Antibody Variants Against Ribosomal Protein uL23

The surface that this binder covers is a greasy patch edged with charge, on the large ribosomal subunit protein uL23 from an unclassified Candidatus Dependentiae bacterium. The binder is an antibody Fv with two chains, VH and VL. All structures and binding outcomes here are computed estimates, and only experiments could confirm them.

Target sequence: MELNIYDIIKRPVITSKSIELYKKLGKITLEVHTSANKTMIKDAVEKIWAVKVAGVGVVNLEGKVKTFARRDFKSSDRKKAIITLKQGYKIEIPGMLETMGAVESAGVEKEDN

Starting design: VH: EVQLQQSGPVLVKPGASVKISCKASGYTFTSYYMHWVRQSNGKSLEWIGRIYPGSGITSYKHNFKDKASLTVDKSSSTAYMELHSLTSEDSAVYYCARDAFNYWGQGTTLTVSS VL: QAVVTQESALTTSPGETVTLTCRSSTGAVTYIHFPNWVQEKPDHLFTGLIAGTDIRVPGVPARFSGSLIGDKAALTITGAQTEDEAIYFCALQYAVPSVFGGGTKLTVL

Modelled complex:
């Protein structure tokens, strides 16, 4: 299956942990296509943001069966990538730092649609 | 309070170069992109380029690669845009804007008159 | 080559809810297209409203909200006020270059 770069990189992950990684270490956490490998993710990130990537870590998140309103659901499998950039590069995630206080105050991970 | 203060209006002849400044205050200058945008005749906005002050790395819209040069002075928290080989078509209001265009300078009017 | 399209003009009344939209010629607008909303008032006064789809810039009134609706980014003003009469630009900031829409002139009676 051939994926374009916008099928590979879905959205930024905005949580207390991902914001700290971004602020402290400049690392970017993204939700990515479950079929994307590290090479595809690296190439997509470099093309989208005109940066150089030093490393990609991936985390597969298995979907779970959950019950809501007396019905069973299975949540989708998801994949996250943690992006490390070469020195001197930065990806600007618009609004990420502005949400840090709201996320921490709520005590809940913010999930984008 | 985030503030972006730009240099004053400029009137020049065709062929000249001009350097517009944008002094930042109220935040960590080196941690956010600075963008440059122009607006001609009160119409659409045109993105020119950006610079990351922490590294000096720049990106330009293709048609501005030879027109604009972006630099920063970290010690004064000031971003600069130099515009080269000016023509009357470069007459516009030029803005610096930070991050996701969430904070803007007041604009610098450039008039290139024949 | 992306073209960002907005309504050229909209009219509303004080107290009404109005939604402005932002469409891309290349396809659906998503969170990683980083749609931003900017307000221009008279004498070239530009103010950022929404950053990265739905994040309100500090100090922006709560009546302004951003979202994705179908394939478009949207700015919603819930309970419009007369001082909201302005031009509203959408910008997609996902790539080099960033691309601005043509702006929507909002008239409030």
């Amino acid at each position: 299956m051939e994926l374009n770069i916008y099928d590979i990189i879905k959205r930024p992950v905005i949580t207390s942990k991902s914001i700290e990684l971004y602020k402290k270490l400049g690392k970017i956490t993204l939700e990515v296509h479950t079929s994307a490998n590290k090479t595809m993710i690296k190439d997509a990130v470099e093309k989208i943001w005109a940066v150089k990537v030093a490393g990609v870590g991936v985390v597969n998140l298995e979907g779970k069966v959950k019950t809501f309103a007396r019905r069973d659901f299975k949540s989708s499998d998801r994949k996250k990538a943690i992006i490390t950039l070469k020195q001197g590069y930065k990806i600007e995630i618009p609004g990420m730092l502005e949400t840090m206080g709201a996320v921490e105050s709520a005590g809940v991970e913010k999930e984008d649609n | 309070e985030v503030q972006l203060q730009q240099s004053g209006p400029v009137l020049v002849k065709p062929g000249a170069s001009v350097k517009i400044s944008c002094k930042a205050s109220g935040y960590t200058f080196t941690s956010y992109y600075m963008h440059w945008v122009r607006q001609s005749n009160g119409k659409s906005l045109e993105w020119i380029g950006r610079i990351y002050p922490g590294s000096g790395i720049t990106s330009y819209k293709h048609n501005f690669k030879d027109k604009a040069s972006l630099t920063v002075d970290k010690s004064s928290s000031t971003a600069y845009m130099e515009l080269h080989s000016l023509t009357s078509e470069d007459s516009a209001v030029y803005y610096c804007a930070r991050d996701a265009f969430n904070y803007w300078g007041q604009g610098t009017t450039l008039t290139v008159s024949s | 080559q992306a073209v960002v399209t907005q309504e050229s003009a909209l009219t509303t009344s004080p107290g009404e809810t109005v939604t402005l939209t932002c469409r891309s010629s290349t396809g659906a607008v998503t969170y990683i297209h980083f749609p931003n909303w900017v307000q221009e008032k008279p004498d070239h006064l530009f103010t950022g409203l929404i950053a990265g789809t739905d994040i309100r810039v500090p100090g922006v009134p709560a009546r302004f909200s951003g979202s994705l609706i179908g394939d478009k980014a949207a700015l919603t003003i819930t309970g419009a006020q007369t001082e909201d009469e302005a031009i509203y630009f959408c910008a997609l900031q996902y790539a080099v270059p960033s691309v601005f829409g043509g702006g929507t002139k909002l008239t409030v009676l």

Residues are numbered sequentially along each chain, so the numbers may differ from standard antibody schemes.

The greasy part of the target's surface includes Tyr6, Ile9, Pro12, Trp49, Ile93, Pro94 and Leu97. Around it lie the positive Arg11 and Lys90 and the negative Glu92 and Glu98. In the starting model, VL mostly covers the greasy side, while VH reaches Lys90, Leu97 and the two glutamates. The starting design is the first incumbent, and each variant is compared with the incumbent of its moment.

1. VL Tyr31 packs against target Arg11. Compared with the incumbent, does the variant with VL tyrosine 31 to histidine improve binding to the target? Prediction: No, binding is on a par, and the incumbent stays. His31 still packs against Arg11, perhaps because it also offers a flat aromatic ring.

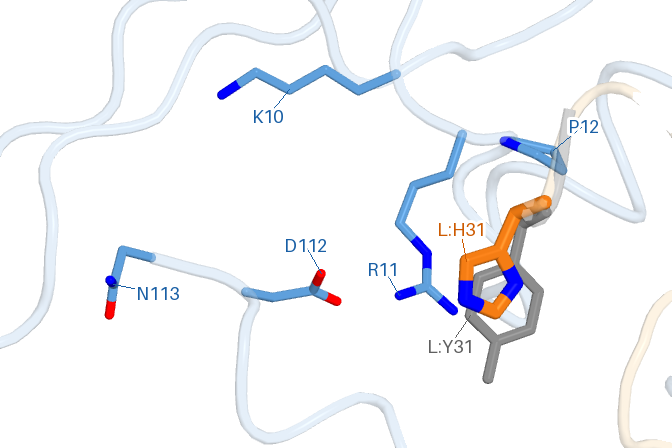
Close-up of VL tyrosine 31 to histidine, with the old side chain in gray, the new one in orange, and target residues Lys10, Arg11 and Pro12 among those in blue. Here and below, any dashes link polar atoms that lie close in one sampled model; the text follows the consensus of the predictions, so the two can differ.

2. VH Ser31 and VL Ala95 both lack a steady contact with the target. Does pairing VH serine 31 to aspartate with VL alanine 95 to glycine make this a better binder? Prediction: Yes, far better, and both substitutions are carried forward. The backbone of VH Asp31 now hydrogen-bonds to target Lys90, and VL Gly95 grazes Ile48 and Trp49. Nearby, VL Tyr94 packs on Ile48, though VL Ile32 and His33 lose their packing on Tyr6. A negative charge near Lys90 may help, but the pair was not separated.

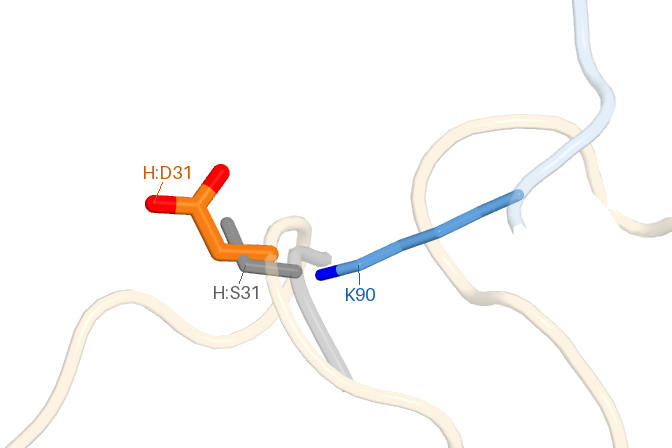
Close-up of VH serine 31 to aspartate, with target Lys90.

3. VH Tyr33 packs on target Lys90 and Glu92, and its side chain hydrogen-bonds to the backbone of Lys90. Consider VH tyrosine 33 to asparagine. Does it raise, lower or preserve binding to the target? Prediction: It lowers it, and the incumbent stays. Asn33 packs on Glu92 and hydrogen-bonds to it, but both contacts with Lys90 are gone. The smaller side chain probably covers too little of this surface.

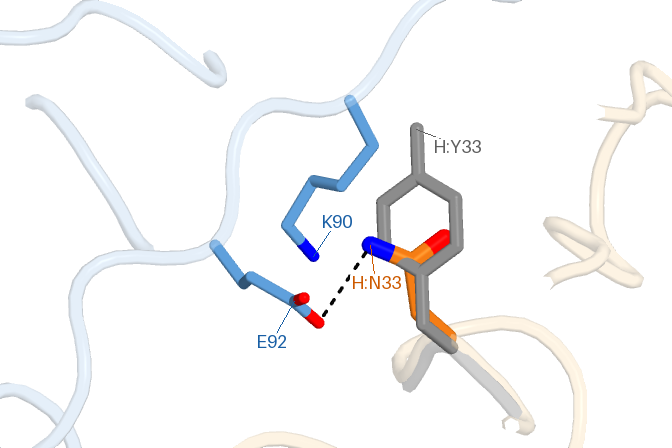
Close-up of VH tyrosine 33 to asparagine, with target Lys90 and Glu92.

4. VH Tyr32 packs on target Leu97, while VH Ser59 only grazes Ala50. Do VH tyrosine 32 to threonine and VH serine 59 to glycine, made together, undermine what the incumbent already does well? Prediction: Yes, severely, and neither is kept. The model gives no dependable placement for this variant, so its new contacts cannot be read. Losing a large aromatic ring beside Leu97 is a plausible cause, though the pair leaves this unproven.

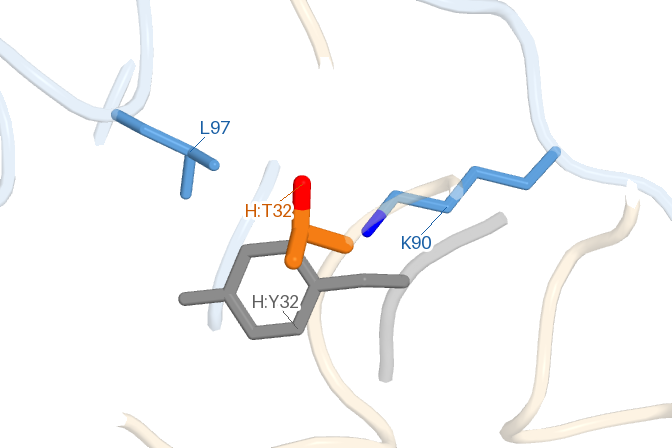
Close-up of VH tyrosine 32 to threonine, with target Lys90 and Leu97.

5. VH Asp99 sits close to target Glu92 and Glu98, which carry the same negative charge. What happens to binding when the binder carries VH aspartate 99 to glutamate? Prediction: Binding probably improves, and Glu99 joins the incumbent. It forms a salt bridge with Lys90 and packs on Glu92, although the like charges there remain close. The neighboring VH Ala100 also gains a backbone hydrogen bond to Glu92. The likely benefit is reach: the longer side chain brings the same charge to a positive partner.

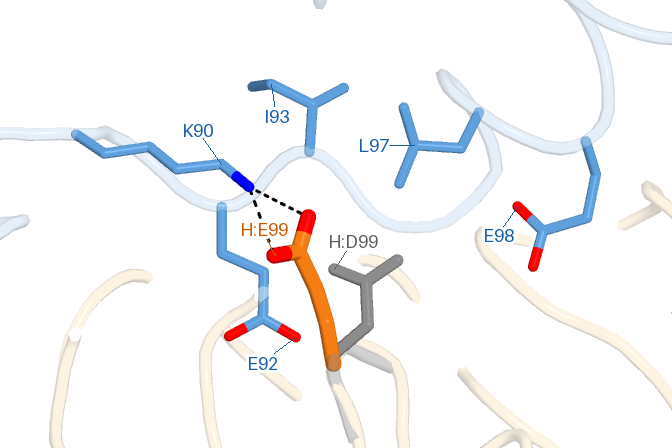
Close-up of VH aspartate 99 to glutamate, with target Lys90, Glu92, Ile93, Leu97 and Glu98.

6. VL Tyr31 packs on target Arg11, and VL Ile55 packs on Gly95. Compared with the incumbent, does the variant with VL tyrosine 31 to aspartate and VL isoleucine 55 to leucine improve binding? Prediction: No, binding is about the same, and the incumbent stays. Asp31 lets go of Arg11 and merely brushes Pro12, while Leu55 keeps Gly95. VL Ile32 gains packing on Pro12, and VL Tyr94 gains contacts with Ile9 and Trp49, which may offset the loss.

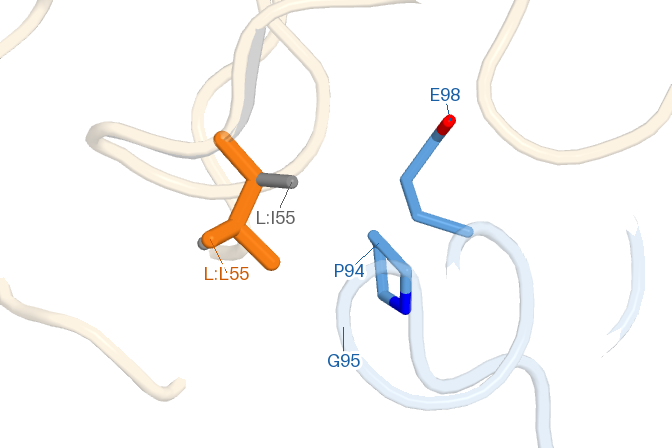
Close-up of VL isoleucine 55 to leucine, the old binder laid onto the new pose, with target Pro94, Gly95 and Glu98.

7. The backbone of VH Asp31 hydrogen-bonds to target Lys90, and VL Ile32 packs on Ile9, Lys10, Arg11 and Trp49. Does combining VH aspartate 31 to arginine with VL isoleucine 32 to glutamate make a better binder? Prediction: No, a far worse one, and the incumbent stays. Arg31 keeps the backbone bond and adds a salt bridge with target Glu104, but Glu32 packs only on Ile9. VL Gln93 also loses its hydrogen bond to Glu92. A charged side chain probably suits this greasy spot poorly, though the two effects are not separated.

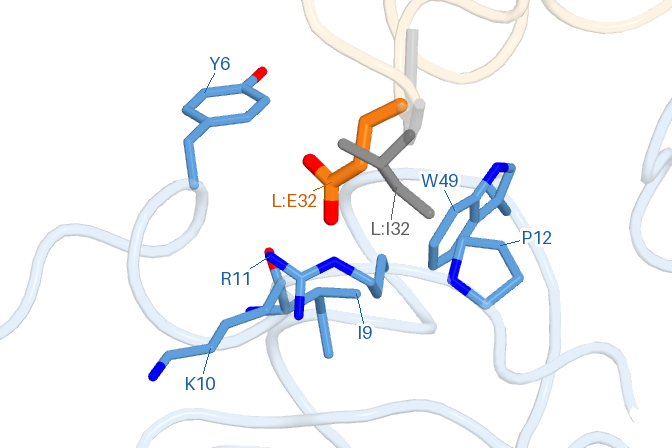
Close-up of VL isoleucine 32 to glutamate, with target Tyr6, Ile9, Lys10, Arg11, Pro12 and Trp49.

8. VL Tyr31 packs on target Arg11, and VL Ser98 has no steady contact. Consider VL tyrosine 31 to tryptophan with VL serine 98 to tyrosine. Do they raise, lower or preserve binding? Prediction: They raise it, and both are carried forward. Trp31 still packs on Arg11, while Tyr98 packs on Glu92 and hydrogen-bonds to it. VL Ile32 and His33 regain Tyr6, although VH Asp31 and Tyr33 lose hydrogen bonds to Lys90. Greater aromatic coverage may outweigh those losses, but the credit cannot be divided.

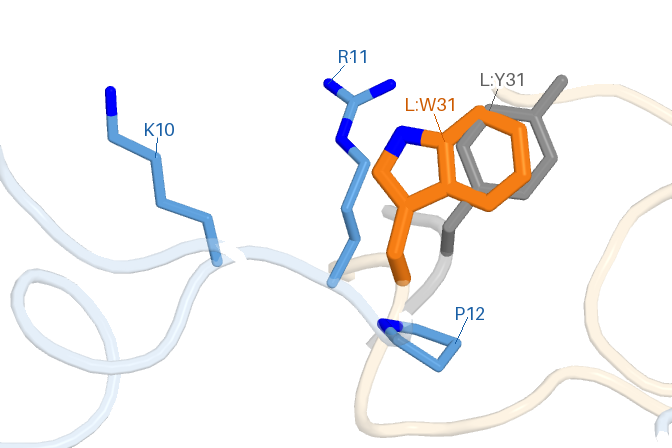
Close-up of VL tyrosine 31 to tryptophan, with target Lys10, Arg11 and Pro12.

9. VL Phe34 packs on target Pro12, Ile93 and Pro94. Does VL phenylalanine 34 to alanine undermine what the incumbent already does well? Prediction: Yes, badly, and Phe34 stays. Ala34 touches only Pro94, and the whole binder shifts in the model. VL Ile32 loses Ile9 and Arg11, and VL His33 loses Tyr6. As this is a single substitution, the decline traces to it, most likely because a large greasy ring has been removed.

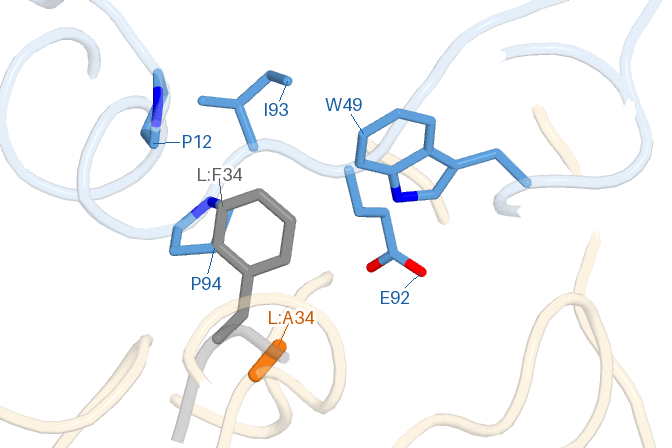
Close-up of VL phenylalanine 34 to alanine, with target Pro12, Trp49, Glu92, Ile93 and Pro94.

10. VH Tyr52 packs on target Lys90, while VL Gly52 grazes Pro94. What happens to binding when the binder carries VH tyrosine 52 to leucine and VL glycine 52 to glutamate? Prediction: Binding probably deteriorates sharply, and the incumbent stays. Yet Leu52 still packs on Lys90, and Glu52 packs on Pro94 more fully than glycine did. These contacts do not explain the drop, nor which substitution causes it.

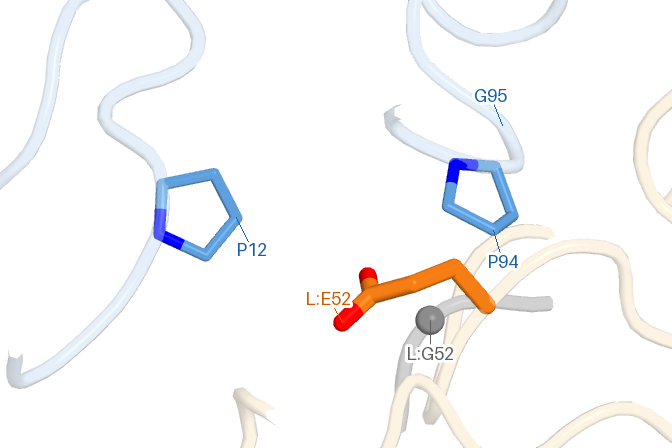
Close-up of VL glycine 52 to glutamate, with target Pro12, Pro94 and Gly95.

11. VH Ala100 packs on target Pro94, and VH Asn102 hydrogen-bonds to Glu98. Compared with the incumbent, does the variant with VH alanine 100 to glycine and VH asparagine 102 to threonine improve binding? Prediction: Yes, binding improves, and both substitutions are carried forward. Gly100 only skims Glu92 and Pro94, while Thr102 packs on Glu98 without the old hydrogen bond. The local contacts look thinner, so they do not account for the gain.

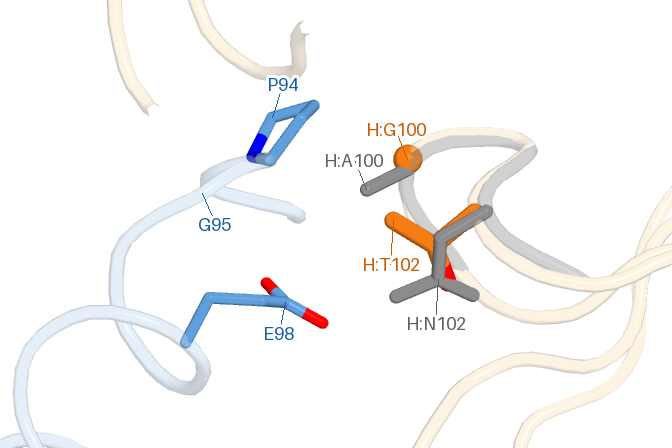
Close-up of VH alanine 100 to glycine and VH asparagine 102 to threonine, with target Pro94, Gly95 and Glu98.

12. VH Tyr52 packs on target Lys90, and VL Ile55 packs on Gly95. Do VH tyrosine 52 to phenylalanine and VL isoleucine 55 to methionine make a better binder? Prediction: No, it is no different, and the incumbent stays. Phe52 still packs on Lys90, while Met55 holds Gly95 and adds Glu98. Both replacements resemble the originals in size and greasiness, which probably explains the tie.

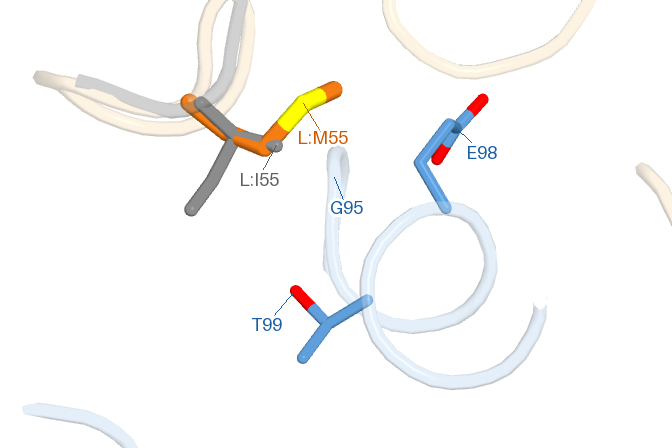
Close-up of VL isoleucine 55 to methionine, with target Gly95, Glu98 and Thr99.

13. VH Tyr52 packs on target Lys90, while VL Tyr98 packs on Glu92 and Pro94 and hydrogen-bonds to Glu92. Consider VH tyrosine 52 to aspartate with VL tyrosine 98 to asparagine. Do they raise, lower or preserve binding? Prediction: They preserve it, and the incumbent stays. Asp52 packs on Lys90 and forms a salt bridge with it, but Asn98 has no steady contact. VL Gln93 also loses hydrogen bonds to Trp49 and Glu92. The new pairing of opposite charges may compensate for what is lost.

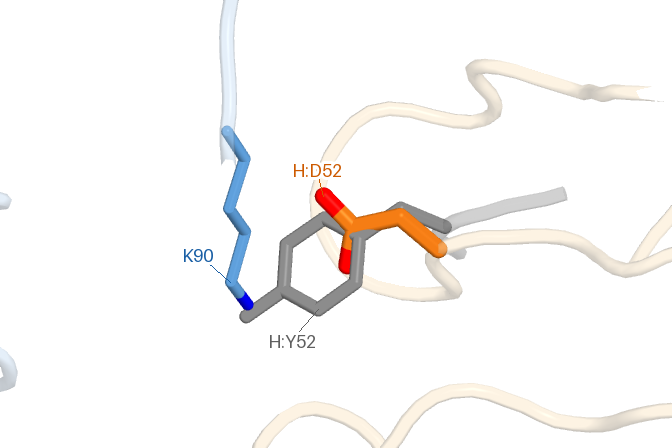
Close-up of VH tyrosine 52 to aspartate, with target Lys90.

14. VH Gly100 skims target Glu92 and Pro94, and VL Phe34 packs on Pro12, Ile93 and Pro94. Do VH glycine 100 to valine and VL phenylalanine 34 to tyrosine undermine the incumbent's strengths? Prediction: Yes, heavily, and neither is kept. Val100 packs on Glu92 and Pro94; Tyr34 gains Trp49 but loses Pro12. Elsewhere, VH Arg98 loses its salt bridge with Glu98. Added bulk at VH 100 or a polar group at VL 34 may disturb the fit, but the pair cannot say which.

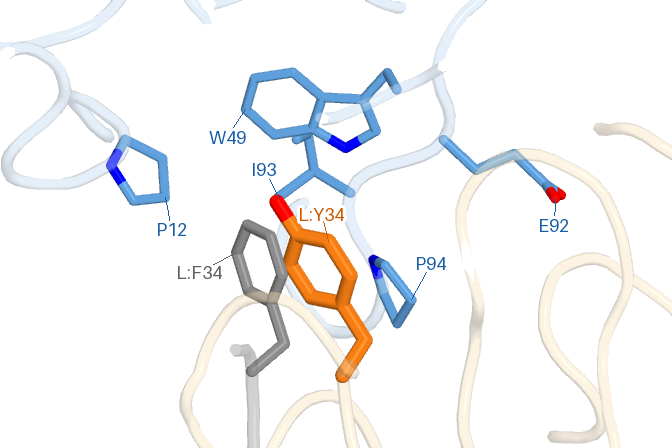
Close-up of VL phenylalanine 34 to tyrosine, with target Pro12, Trp49, Glu92, Ile93 and Pro94.

15. VL Ile32 packs on target Tyr6, Ile9, Arg11 and Trp49, and VL His33 packs on Tyr6. What happens to binding when the binder carries VL isoleucine 32 to proline and VL histidine 33 to leucine? Prediction: Binding probably deteriorates greatly, and the incumbent stays. Pro32 keeps only Tyr6, and Leu33 has no steady contact. VH Glu99 gains a hydrogen bond to Tyr22, but that does not rescue the variant. Lost greasy coverage is the likely cause, with the two shares unknown.

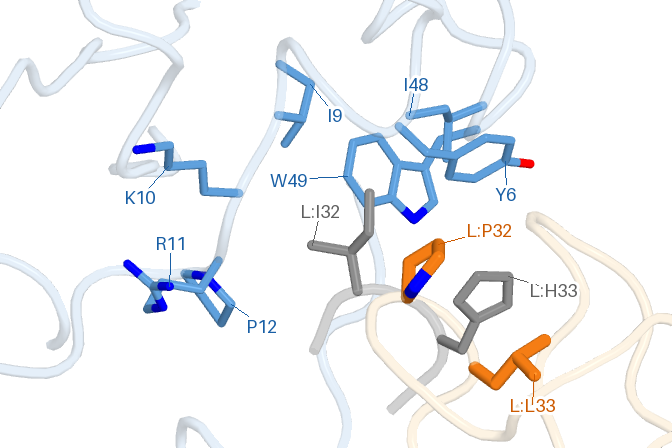
Close-up of VL isoleucine 32 to proline and VL histidine 33 to leucine, with target Tyr6, Ile9, Lys10, Arg11, Pro12, Ile48 and Trp49.

16. VH Ile57 packs on target Gly88 and Tyr89, while VH Glu99 packs on Glu92 despite their like charges. Compared with the incumbent, does the variant with VH isoleucine 57 to leucine and VH glutamate 99 to tyrosine improve binding? Prediction: No, binding declines steeply, and the incumbent stays. Leu57 keeps only Tyr89. Tyr99 gathers many contacts, including Ile93, Pro94, Leu97 and Glu98, yet VH Arg50, VL Gln93 and VL Tyr98 all lose contacts with Glu92. The bulky ring may gain its own contacts at its neighbors' expense.

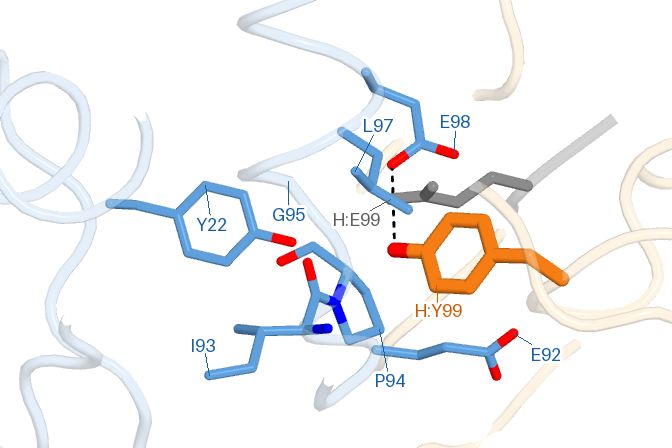
Close-up of VH glutamate 99 to tyrosine, with target Tyr22, Glu92, Ile93, Pro94, Gly95, Leu97 and Glu98.

17. VH Glu99 packs on target Glu92, and VL His33 packs on Tyr6. Do VH glutamate 99 to tyrosine and VL histidine 33 to leucine make a better binder? Prediction: No, a much worse one, and the incumbent stays. Tyr99 again makes many contacts, from Glu92 to Glu98, while Leu33 makes none that is steady. VH Arg50 and VL Gln93 again lose contacts with Glu92, so the same crowding may be at work, though Leu33 could share the blame.

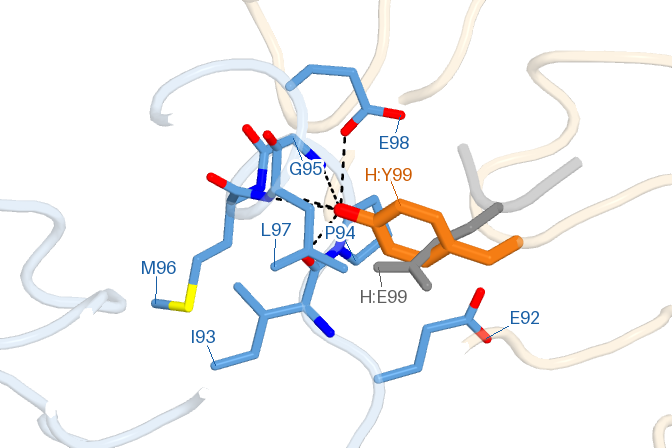
Close-up of VH glutamate 99 to tyrosine, paired here with VL histidine 33 to leucine, with target Glu92, Ile93, Pro94, Gly95, Met96, Leu97 and Glu98.

18. VH Tyr32 packs on target Leu97, and VL His33 packs on Tyr6. Consider VH tyrosine 32 to isoleucine with VL histidine 33 to phenylalanine. Do they raise, lower or preserve binding? Prediction: They lower it drastically, and the incumbent stays. Ile32 packs on Leu97 and Glu92, and Phe33 keeps Tyr6. However, VH His35 loses its hydrogen bond to Glu92, and VH Arg50 loses its salt bridge there. Weaker polar contact with Glu92 is the likely cost.

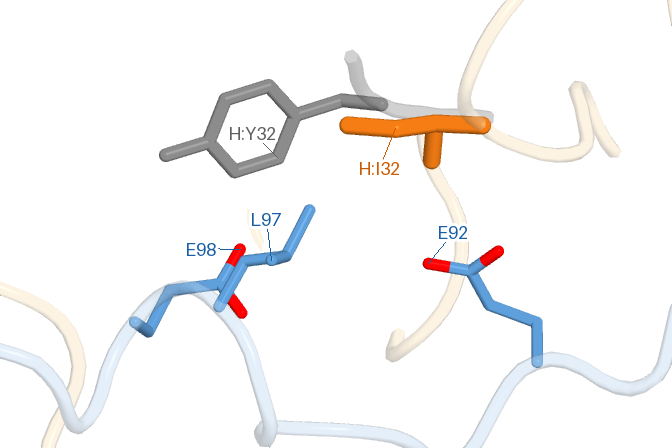
Close-up of VH tyrosine 32 to isoleucine, with target Glu92, Leu97 and Glu98.

The best design overall is the variant from paragraph 11, predicted to bind far better than the starting design. It carries Asp31, Glu99, Gly100 and Thr102 in VH, and Trp31, Gly95 and Tyr98 in VL.

Final design: VH: EVQLQQSGPVLVKPGASVKISCKASGYTFTDYYMHWVRQSNGKSLEWIGRIYPGSGITSYKHNFKDKASLTVDKSSSTAYMELHSLTSEDSAVYYCAREGFTYWGQGTTLTVSS VL: QAVVTQESALTTSPGETVTLTCRSSTGAVTWIHFPNWVQEKPDHLFTGLIAGTDIRVPGVPARFSGSLIGDKAALTITGAQTEDEAIYFCALQYGVPYVFGGGTKLTVL

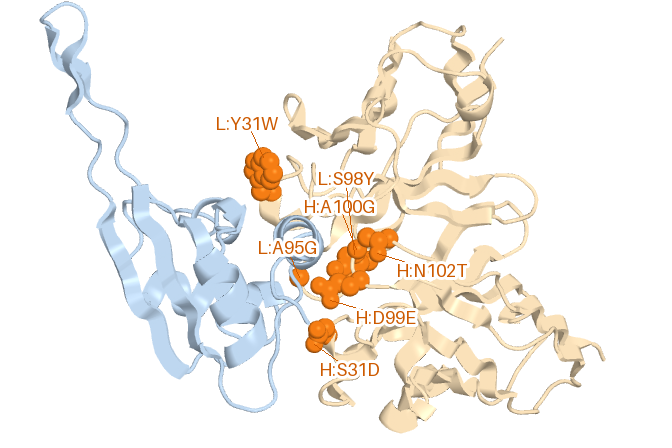
The whole final complex, with the target in pale blue, the binder in pale orange, and the side chains that differ from the start as orange spheres.

What this target wants from a binder

The predictions favor a greasy VL surface against Tyr6, Ile9, Pro12, Trp49, Ile93 and Pro94 of the target. VL Phe34 has the clearest support, since alanine alone is costly; tyrosine also fails there, but in a pair. VL 32 appears to want a greasy side chain such as isoleucine, and VL His33 is best left alone, though every test of these two came in pairs.

On the VH side, the predictions favor tyrosine at 33, where asparagine alone is worse, and probably at 32. At VH 99, glutamate is preferred to aspartate, and both pairs containing tyrosine do badly. VH His35 and Arg50 meet target Glu92, and VH Arg98 meets Glu98; these polar partners look worth keeping, although none was itself changed.

Other positions seem more forgiving. VL 31 tolerates histidine, and aspartate in a pair, while tryptophan appears in a winning pair. VL 55 accepts leucine or methionine, and VH 52 accepts phenylalanine or, alongside another substitution, aspartate. Small residues at VH 100 and 102 belong to the best design, but their separate contributions are unknown. Above all, avoid judging a substitution by its own contacts alone: a side chain can touch more of the target while the predicted binding falls.